Client: Which surface of the target does this nanobody cover?

Consultant: A mostly helical face and a neighboring strand on a phage-related protein from Pseudomonadota, possibly a single domain of it. All structures here are modeled, and their implications for binding are estimates that no experiment has tested.

Client: The target sequence is: MKRIEFRGTALVDLRDFPQSIKRDAGFQLDKVQNGLPPDDFKPMKTIGAGVVELRVRDESGAFRVVYVAKFESAIYLLHCFQKKTPKGRQA

The starting nanobody is: QVQLQESGGGLVQAGGSLRLSCTTSGFASSIDNVSWFRQAPGEEREFVGAIRWILDITDYADSVKGRFTISRDNAKNTFYLQMNSLKTEDTAVYYCAKPVNWLGPKTAGSPAYWGQGTQVTVSS

The predicted pose of the binder on its target:
Amino acid sequence: MKRIEFRGTALVDLRDFPQSIKRDAGFQLDKVQNGLPPDDFKPMKTIGAGVVELRVRDESGAFRVVYVAKFESAIYLLHCFQKKTPKGRQA
Amino acid sequence: QVQLQESGGGLVQAGGSLRLSCTTSGFASSIDNVSWFRQAPGEEREFVGAIRWILDITDYADSVKGRFTISRDNAKNTFYLQMNSLKTEDTAVYYCAKPVNWLGPKTAGSPAYWGQGTQVTVSS
């Protein structure tokens, strides 16, 4: 089971997500820690080898967790953010 | 070698407080989630609460909400269960467990590492 490491502001940004989103992201990250793919993701090969965008959403919006998991001992969370919505800026 | 050790159990009067500790060792991760369960005589183990400290998320069974709090010692690999306003029905052996995944087992049957348990007895 790989540990999670944080880079930049990723931890602070993740903790600011809505609680339901954090629960979903945590569930998916636990799968990744155990060598399983998350349910909804996009490989980000142009950013770097092994970089993946985890996708989670609920009624509050669409959220993304960018991580790299190619390393043997750890998963590195690089960036966490909410996607802009077409209906407004707050989502 | 993975180990979980509970401590802090004992005899306490109803309305009193008690703090249990769960010390974890032998895990490869520096970031852990921990669940607390309890088992009264003749009963199945029941979920008490869980923490994933990194995500700042805690969950509690309805029977203990507002009375029990789970926390972590920043300087140690130790998780705490603070039990306030104790009732005689809180009498049980309390276990800490390390679940396989984030959802943490709400059931005793999930693959997990378990401590040996600590007895809490609440007298009326």
């Amino acid at each position: 089971m790989k540990r999670i490491e944080f880079r930049g502001t990723a931890l602070v940004d993740l903790r600011d997500f809505p609680q339901s989103i954090k629960r979903d992201a945590g569930f998916q990250l636990d799968k990744v820690q155990n060598g399983l793919p998350p349910d909804d993701f996009k490989p980000m090969k142009t950013i770097g080898a092994g970089v993946v965008e985890l996708r989670v959403r609920d009624e509050s919006g669409a959220f993304r967790v960018v991580y790299v998991a190619k390393f043997e001992s750890a998963i590195y969370l690089l960036h966490c953010f909410q996607k802009k919505t077409p209906k407004g800026r707050q989502a | 070698q993975v180990q979980l050790q509970e401590s802090g159990g004992g005899l306490v009067q109803a309305g009193g407080s008690l703090r249990l500790s769960c010390t974890t060792s032998g895990f490869a991760s520096s970031i852990d989630n921990v669940s607390w369960f309890r088992q009264a005589p003749g009963e199945e183990r029941e979920f008490v609460g869980a923490i994933r400290w990194i995500l700042d998320i805690t969950d509690y069974a309805d029977s203990v909400k507002g009375r029990f709090t789970i926390s972590r010692d920043n300087a140690k690999n130790t998780f705490y269960l603070q039990m306030n306003s104790l009732k005689t029905e809180d009498t049980a052996v309390y276990y800490c467990a390390k679940p396989v995944n984030w959802l943490g087992p709400k059931t005793a049957g999930s693959p997990a590492y378990w401590g040996q348990g600590t007895q809490v007895t609440v007298s009326s």

How do they meet?

Consultant: Numbering runs sequentially along each chain, without an antibody scheme. In the binder's CDR2, Arg52 forms a salt bridge with target Asp30, while Ile54 and Leu55 rest against target Phe6 and Leu14. In CDR3, Trp102 and Leu103 cover target Phe27, and in CDR1, Ser29 meets target Arg3. Each design makes substitutions in the incumbent, the best binder so far.

Client: What does Ala28Ser + Leu55Ile do?

Consultant: It is predicted to weaken binding. In the incumbent, Ala28 grazes target Met1, and Leu55 contacts target Leu14 while its backbone hydrogen-bonds to target Lys22. The variant cannot be placed reliably, so its contacts offer no explanation.

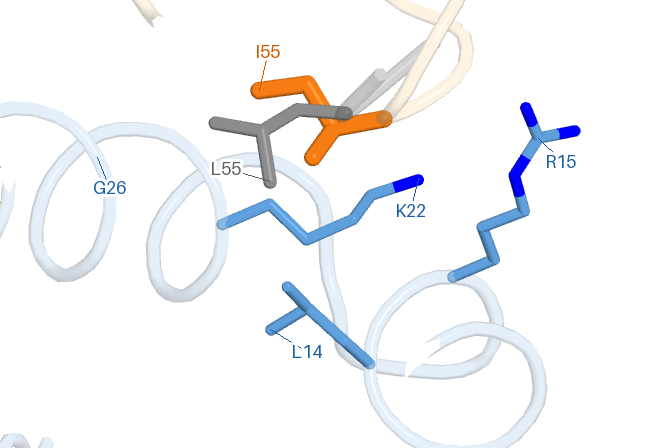
Leu55Ile near target Leu14 and Lys22, with the old side chain gray, the new one orange and target residues blue. In every panel, a dashed line is a polar contact in that particular model; the text goes by what most predictions agree on, which may be fewer bonds.

Client: And Arg52Thr + Ile57Tyr?

Consultant: This design is less likely to bind, by the model, and has no dependable pose. Threonine probably cannot reproduce binder Arg52's bonds to target Gly26, Asp30 and Gln33, but binder Ile57, which lies against target Lys22 and Arg23, changes too.

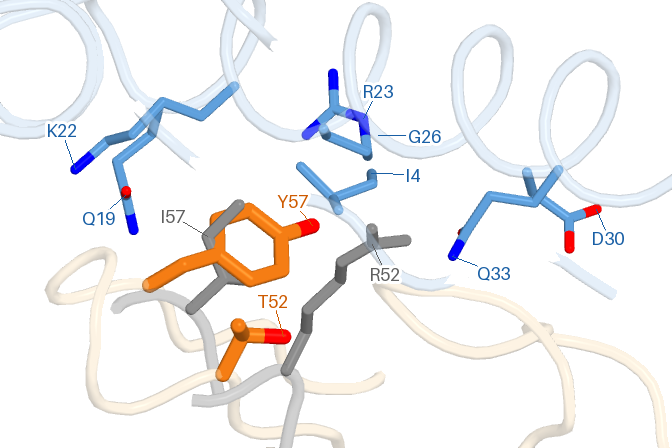
Arg52Thr and Ile57Tyr with target Lys22, Arg23, Gly26, Asp30 and Gln33.

Client: How about Ser30Gly + Leu103Ala?

Consultant: The pair is predicted to strengthen binding and becomes the incumbent. Binder position 30 gives up a faint contact with target Arg3, and Ala103 only brushes target Phe27, but binder Leu55 gains contact with target Gly26. Smaller side chains may let the loops settle better, though neither substitution can be credited alone.

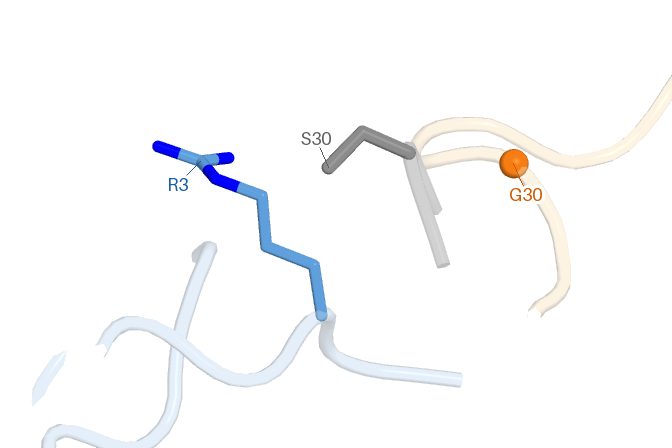
Ser30Gly beside target Arg3.

Client: What happens with Arg52His + Ile57Phe + Val100Arg?

Consultant: Predicted binding weakens. His52 loses arginine's hydrogen bonds to target Gly26 and Gln33, Phe57 trades target Lys22 for Gln19, and Arg100 hardly reaches target Asp30. Binder Asp59 also loses its salt bridge to target Arg23. These losses plausibly outweigh a new backbone bond from binder Asp56 to target Lys22.

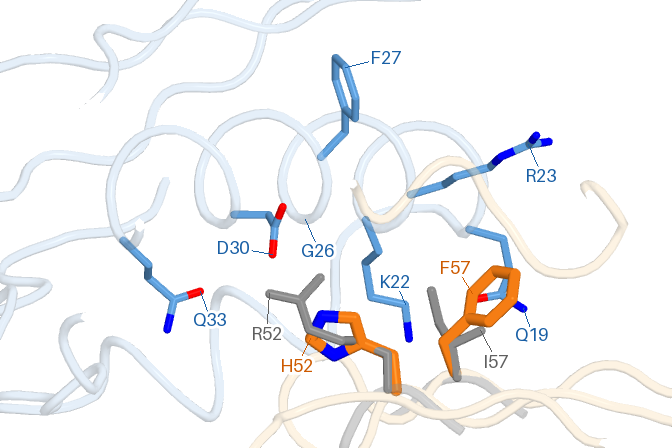
Arg52His and Ile57Phe among target Gln19, Arg23, Gly26 and Gln33.

Client: What about Arg52Ile + Leu55Thr + Trp102Val?

Consultant: By the model, it is far less likely to bind. The pose shifts, with Ile52 against target Arg23 and Gly26 but lacking arginine's hydrogen bonds. Val102 keeps only target Phe27 from tryptophan's broad footprint, while Thr55 retains leucine's neighbors. The contacts do not single out a cause.

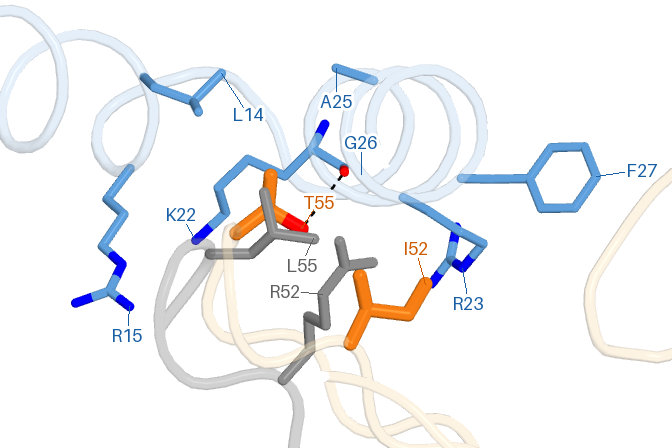
Arg52Ile and Leu55Thr with target Leu14, Lys22, Arg23 and Gly26.

Client: And Arg52His + Ile57Phe, leaving Val100 alone?

Consultant: That is predicted to weaken binding greatly. His52 again has no stable partner, Phe57 reaches only target Gln19, and binder Leu55 loses its packing against target Lys22. The milder loss with Val100Arg suggests that arginine compensates somewhat, perhaps through attraction to target Asp30.

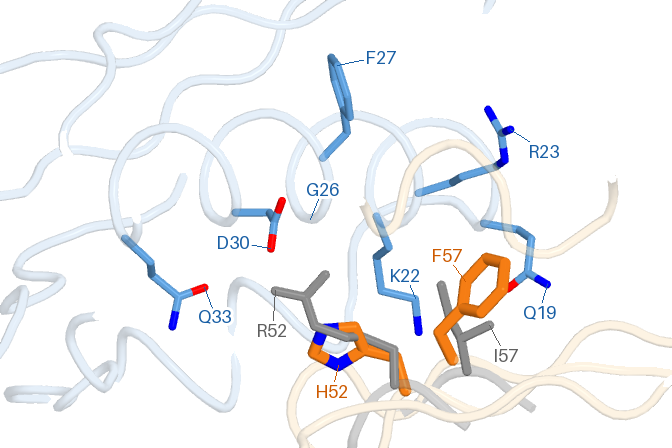
Arg52His and Ile57Phe near target Gln19, Lys22, Gly26 and Gln33.

Client: How does Arg52Ile + Ile57Tyr + Trp102Val fare?

Consultant: It is more likely to bind, by the model, and all three substitutions carry forward. In a shifted pose, Ile52 exchanges arginine's hydrogen bonds for packing against target Arg23 and Phe27. Val102 also meets that phenylalanine, and Tyr57 lies along target Gln19 and Arg23. Binder Trp53 loses its hold on target Arg15, but the backbone of binder Ser29 now bonds to target Ile4 and Gln33.

Each of these substitutions also appears in a losing design, so context seems decisive. Compared with the earlier Ile52 and Val102 combination, the advantage could come from keeping Leu55, adding Tyr57, or both.

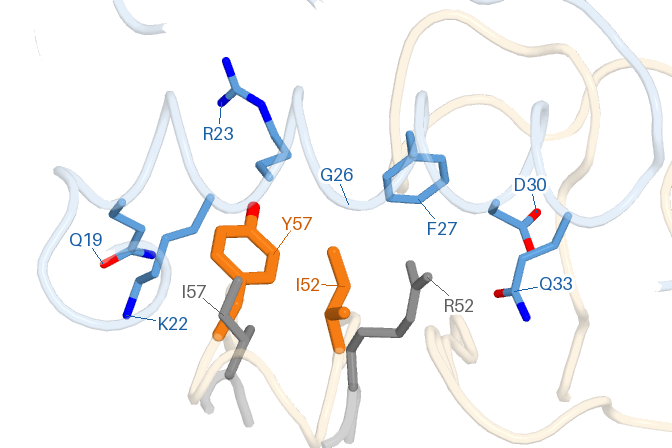
Arg52Ile and Ile57Tyr with target Gln19, Arg23 and Phe27.

Client: What comes of Ser29Asn + Leu55Arg?

Consultant: Binding is predicted to weaken sharply, and no trustworthy pose emerges. Arginine puts a positive charge where leucine contacts target Leu14 and Lys22, a likely mismatch. Asparagine might also disturb binder Ser29's backbone bonds.

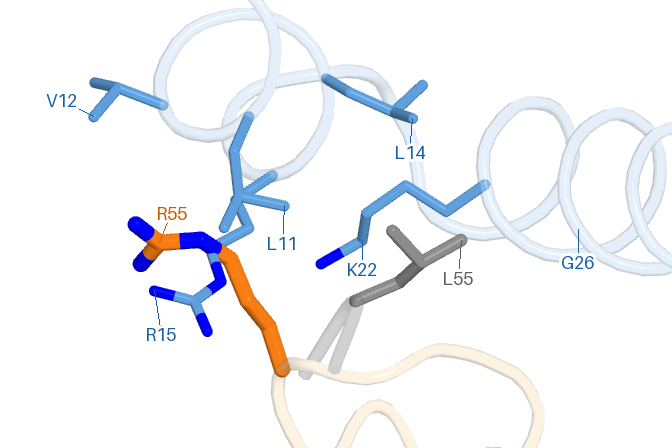
Leu55Arg laid onto the incumbent's pose, near target Leu14, Arg15 and Lys22.

Client: And Gly30His + Asn33Tyr?

Consultant: The model makes this design far less likely to bind. His30 bonds to the backbone of target Ile4 and Tyr33 meets target Phe27, where the old residues make only glancing contact. However, binder Ile31, Ile52 and Asn101 lose target Leu29, Phe27 and Leu36, respectively. The added bulk may displace useful neighbors.

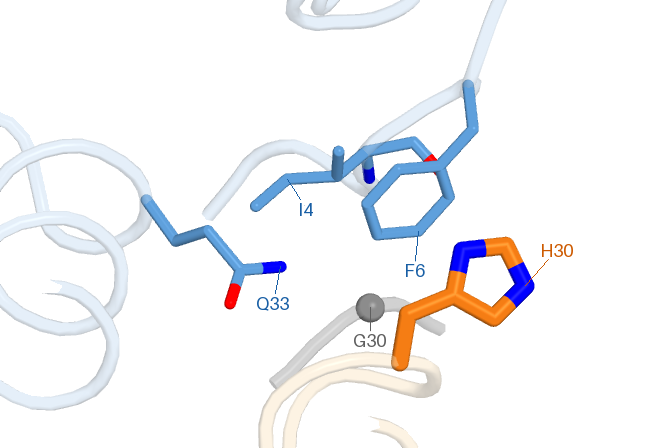
Gly30His beside target Ile4, Phe6 and Gln33.

Client: What about Tyr57Asp + Pro105Leu?

Consultant: Much weaker binding is predicted, with no reliable placement. Aspartate lacks the broad ring that tyrosine lays against target Gln19 and Arg23. Replacing proline may also reshape the loop touching target Arg23 and Phe27.

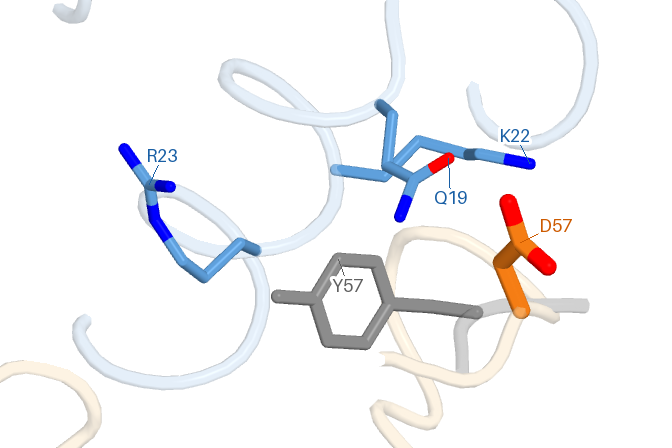
Tyr57Asp overlaid on the incumbent's pose, with target Gln19, Lys22 and Arg23.

Client: How does Gly26Thr + Leu55Lys compare?

Consultant: It is far less likely to bind, by the model, and its pose is uncertain. Binder Gly26 only skims target Met1, although its flexibility could matter. Lysine, like arginine, would bring positive charge beside target Leu14 and Lys22, where nonpolar leucine seems better suited.

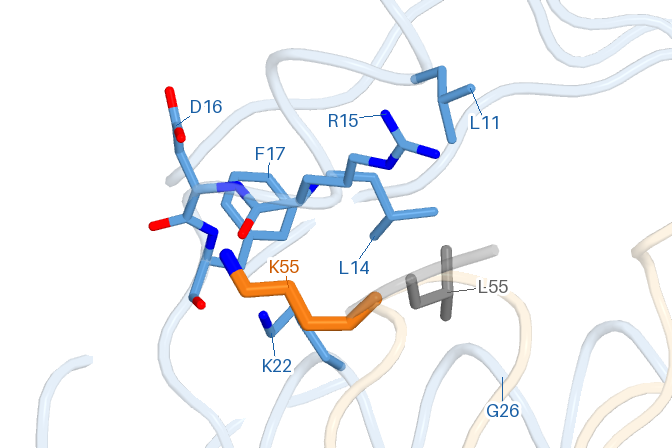
Leu55Lys laid onto the incumbent's pose, near target Leu14, Arg15 and Lys22.

Client: And Ser29Thr + Leu55Arg + Asp56Tyr?

Consultant: These are predicted to weaken binding greatly. All three original residues make backbone hydrogen bonds: Ser29 to target Ile4 and Gln33, the others to target Lys22. Charge at binder position 55 is again a suspect, but there is no credible pose to inspect.

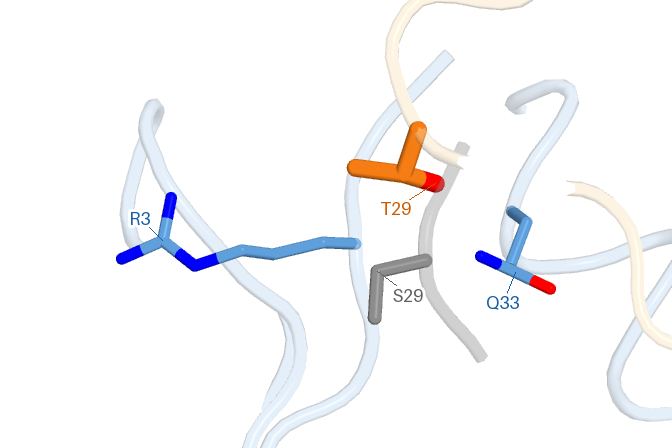
Ser29Thr overlaid on the incumbent's pose, beside target Arg3 and Gln33.

Client: What does Val102Gly + Ala103Arg do?

Consultant: It is predicted to strengthen binding, making it the new incumbent. Gly102 replaces valine's contact with target Phe27 by a backbone hydrogen bond to target Gln28. Where alanine grazes target Asp24, Arg103 forms a salt bridge with target Asp39. Binder Pro105 loses target Arg23, apparently an affordable cost. Glycine's flexibility may help arginine reach its partner, though their effects are not separated.

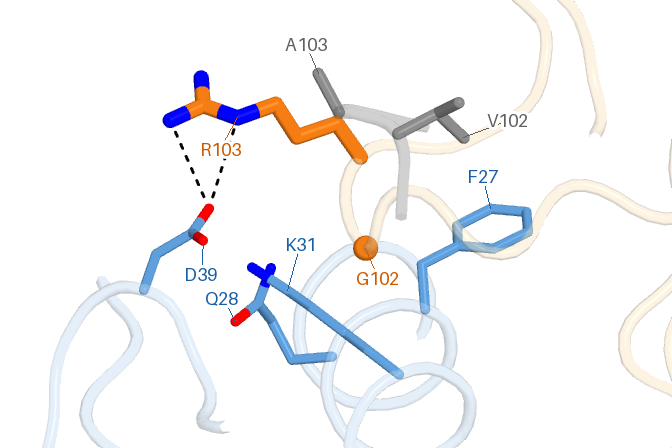
Val102Gly and Ala103Arg with target Phe27, Gln28 and Asp39, the old binder laid onto the new pose.

Client: How about Ser29Asp + Asn33Asp?

Consultant: Binding becomes far less likely, by the model, which finds no convincing pose. Binder Asn33 hydrogen-bonds to target Asp30 in the incumbent, so aspartate there would probably be repelled. The other substitution may upset binder Ser29's backbone pairing with target Ile4.

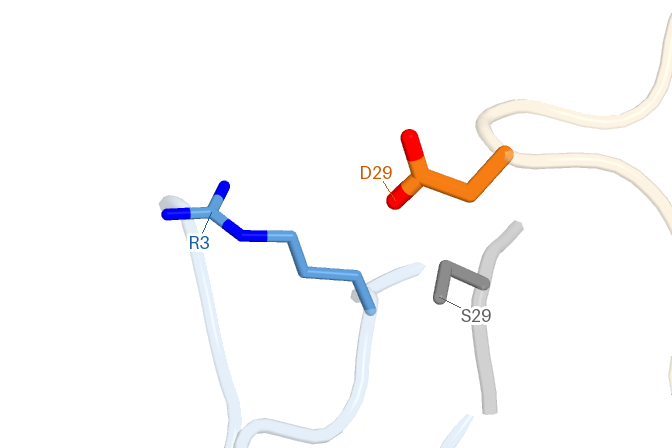
Ser29Asp laid onto the incumbent's pose, beside target Arg3.

Client: And Ile54Glu + Asn101Tyr?

Consultant: The prediction is a large weakening of binding. Glu54 keeps the backbone bond to target Arg15 but loses isoleucine's contacts with target Phe6 and Leu11, a nonpolar patch that presumably disfavors charge. Tyr101 gains target Leu36, while binder Ile31 loses target Asp30 and Gln33.

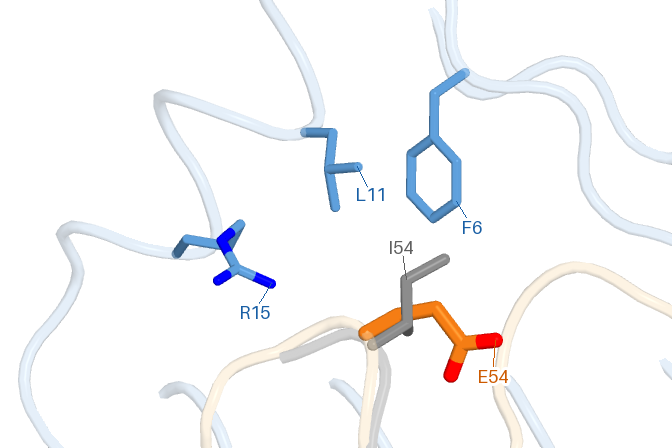
Ile54Glu with target Phe6, Leu11 and Arg15.

Client: What happens with Gly30Thr + Trp53Asp?

Consultant: This design is much less likely to bind, by the model. Thr30 gains contact with target Ile4 and Phe6, including a hydrogen bond, but binder Ser29 loses its backbone bonds to target Ile4 and Gln33. As with histidine, enlarging binder position 30 may cost its neighbors their contacts. Asp53 also lacks tryptophan's light touch on target Arg15.

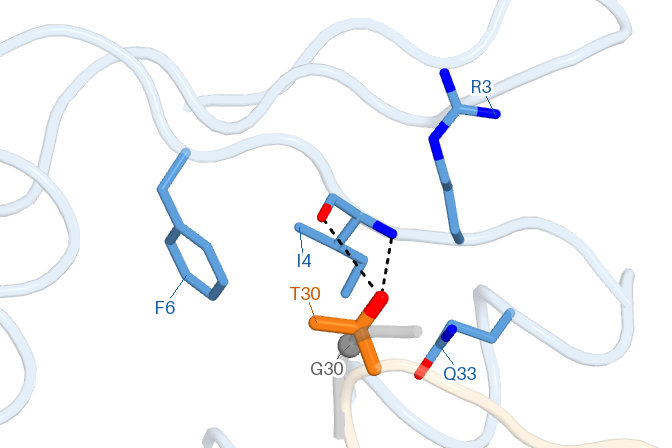
Gly30Thr among target Arg3, Ile4, Phe6 and Gln33.

Client: What about Ala28Ser + Pro99Tyr?

Consultant: The pair is predicted to weaken binding. Alanine sits against target Met1 and Arg3, whereas serine makes only faint contacts. Tyr99 meets target Phe27 as proline does; binder Lys106 gains target Arg23, and binder Ile31 loses target Asp30. Looser CDR1 packing may be responsible, though losing proline's rigidity could contribute.

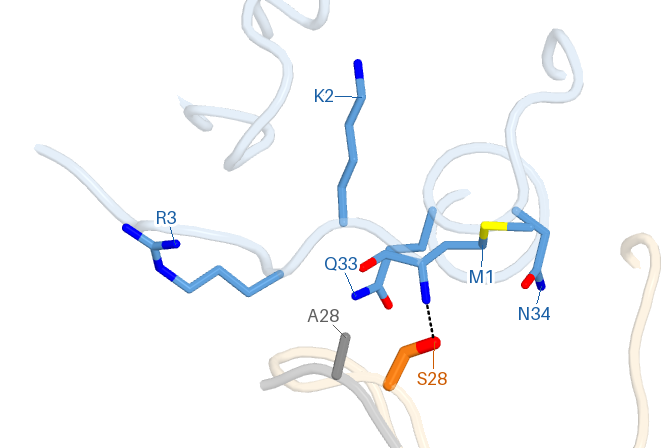
Ala28Ser near target Met1, Lys2, Arg3 and Gln33.

Client: And Ile54Thr + Val100Leu?

Consultant: By the model, it is less likely to bind. Thr54 keeps target Phe6 and Arg15 but loses Leu11, consistent with its smaller nonpolar surface. Leu100 loses valine's contact with target Asn34. Binder Ser29 also trades its bonds to target Ile4 and Gln33 for one to Met1.

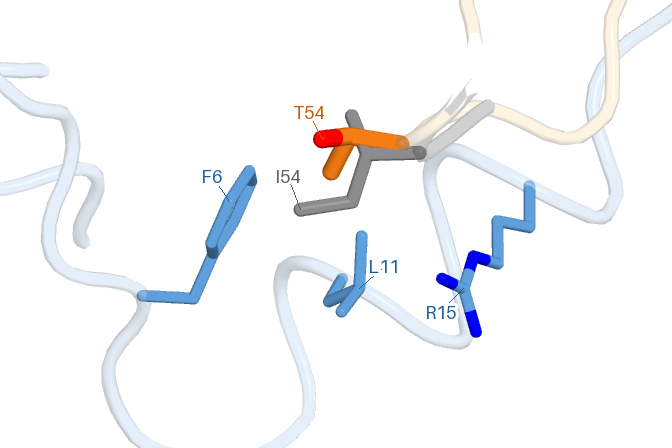
Ile54Thr beside target Phe6, Leu11 and Arg15.

Client: Which design is best overall?

Consultant: The incumbent produced by Val102Gly + Ala103Arg. Relative to the start, it carries Ser30Gly + Arg52Ile + Ile57Tyr + Trp102Gly + Leu103Arg. It is far more likely to bind, by the model, and its interface is predicted with confidence.

Its sequence is: QVQLQESGGGLVQAGGSLRLSCTTSGFASGIDNVSWFRQAPGEEREFVGAIIWILDYTDYADSVKGRFTISRDNAKNTFYLQMNSLKTEDTAVYYCAKPVNGRGPKTAGSPAYWGQGTQVTVSS

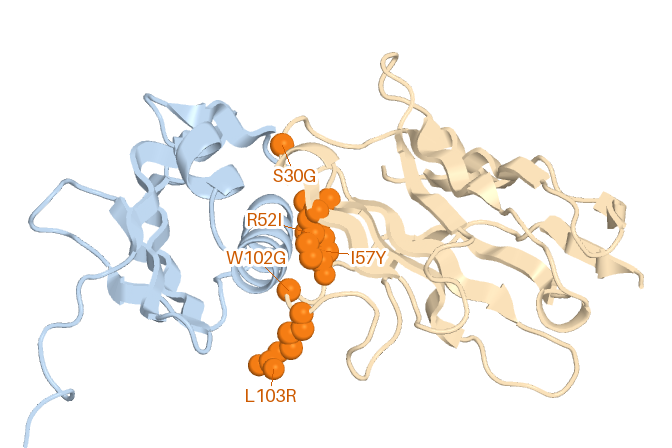
The whole final complex, with the target pale blue, the binder pale orange and side chains that differ from the start as orange spheres.

Client: So what does this target want from a binder?

Consultant: In CDR2, the predictions favor nonpolar side chains: Ile52 against target Gly26 and Phe27, Ile54 against target Phe6 and Leu11, and Leu55 against target Leu14 and Lys22. Aromatic Tyr57 covers target Gln19 and Arg23.

In CDR1, they favor small residues at positions 28 to 30, which seem to let Ser29 pair with the backbone of target Ile4 and Ile31 nestle between strand and helix. Binder Asn33 and Lys98 supply a hydrogen bond and a positive charge for target Asp30. In CDR3, Pro99 and Pro105 contact target Phe27, Val100 meets target Asn34, and flexible Gly102 and positive Arg103 reach target Gln28 and Asp39.

The predictions argue against polar or charged replacements at binder positions 54 and 55, aspartate at 29, 33 or 57, and added bulk at 30, especially where a new contact costs existing backbone bonds. Because the substitutions come in groups, these preferences are best supported in combination.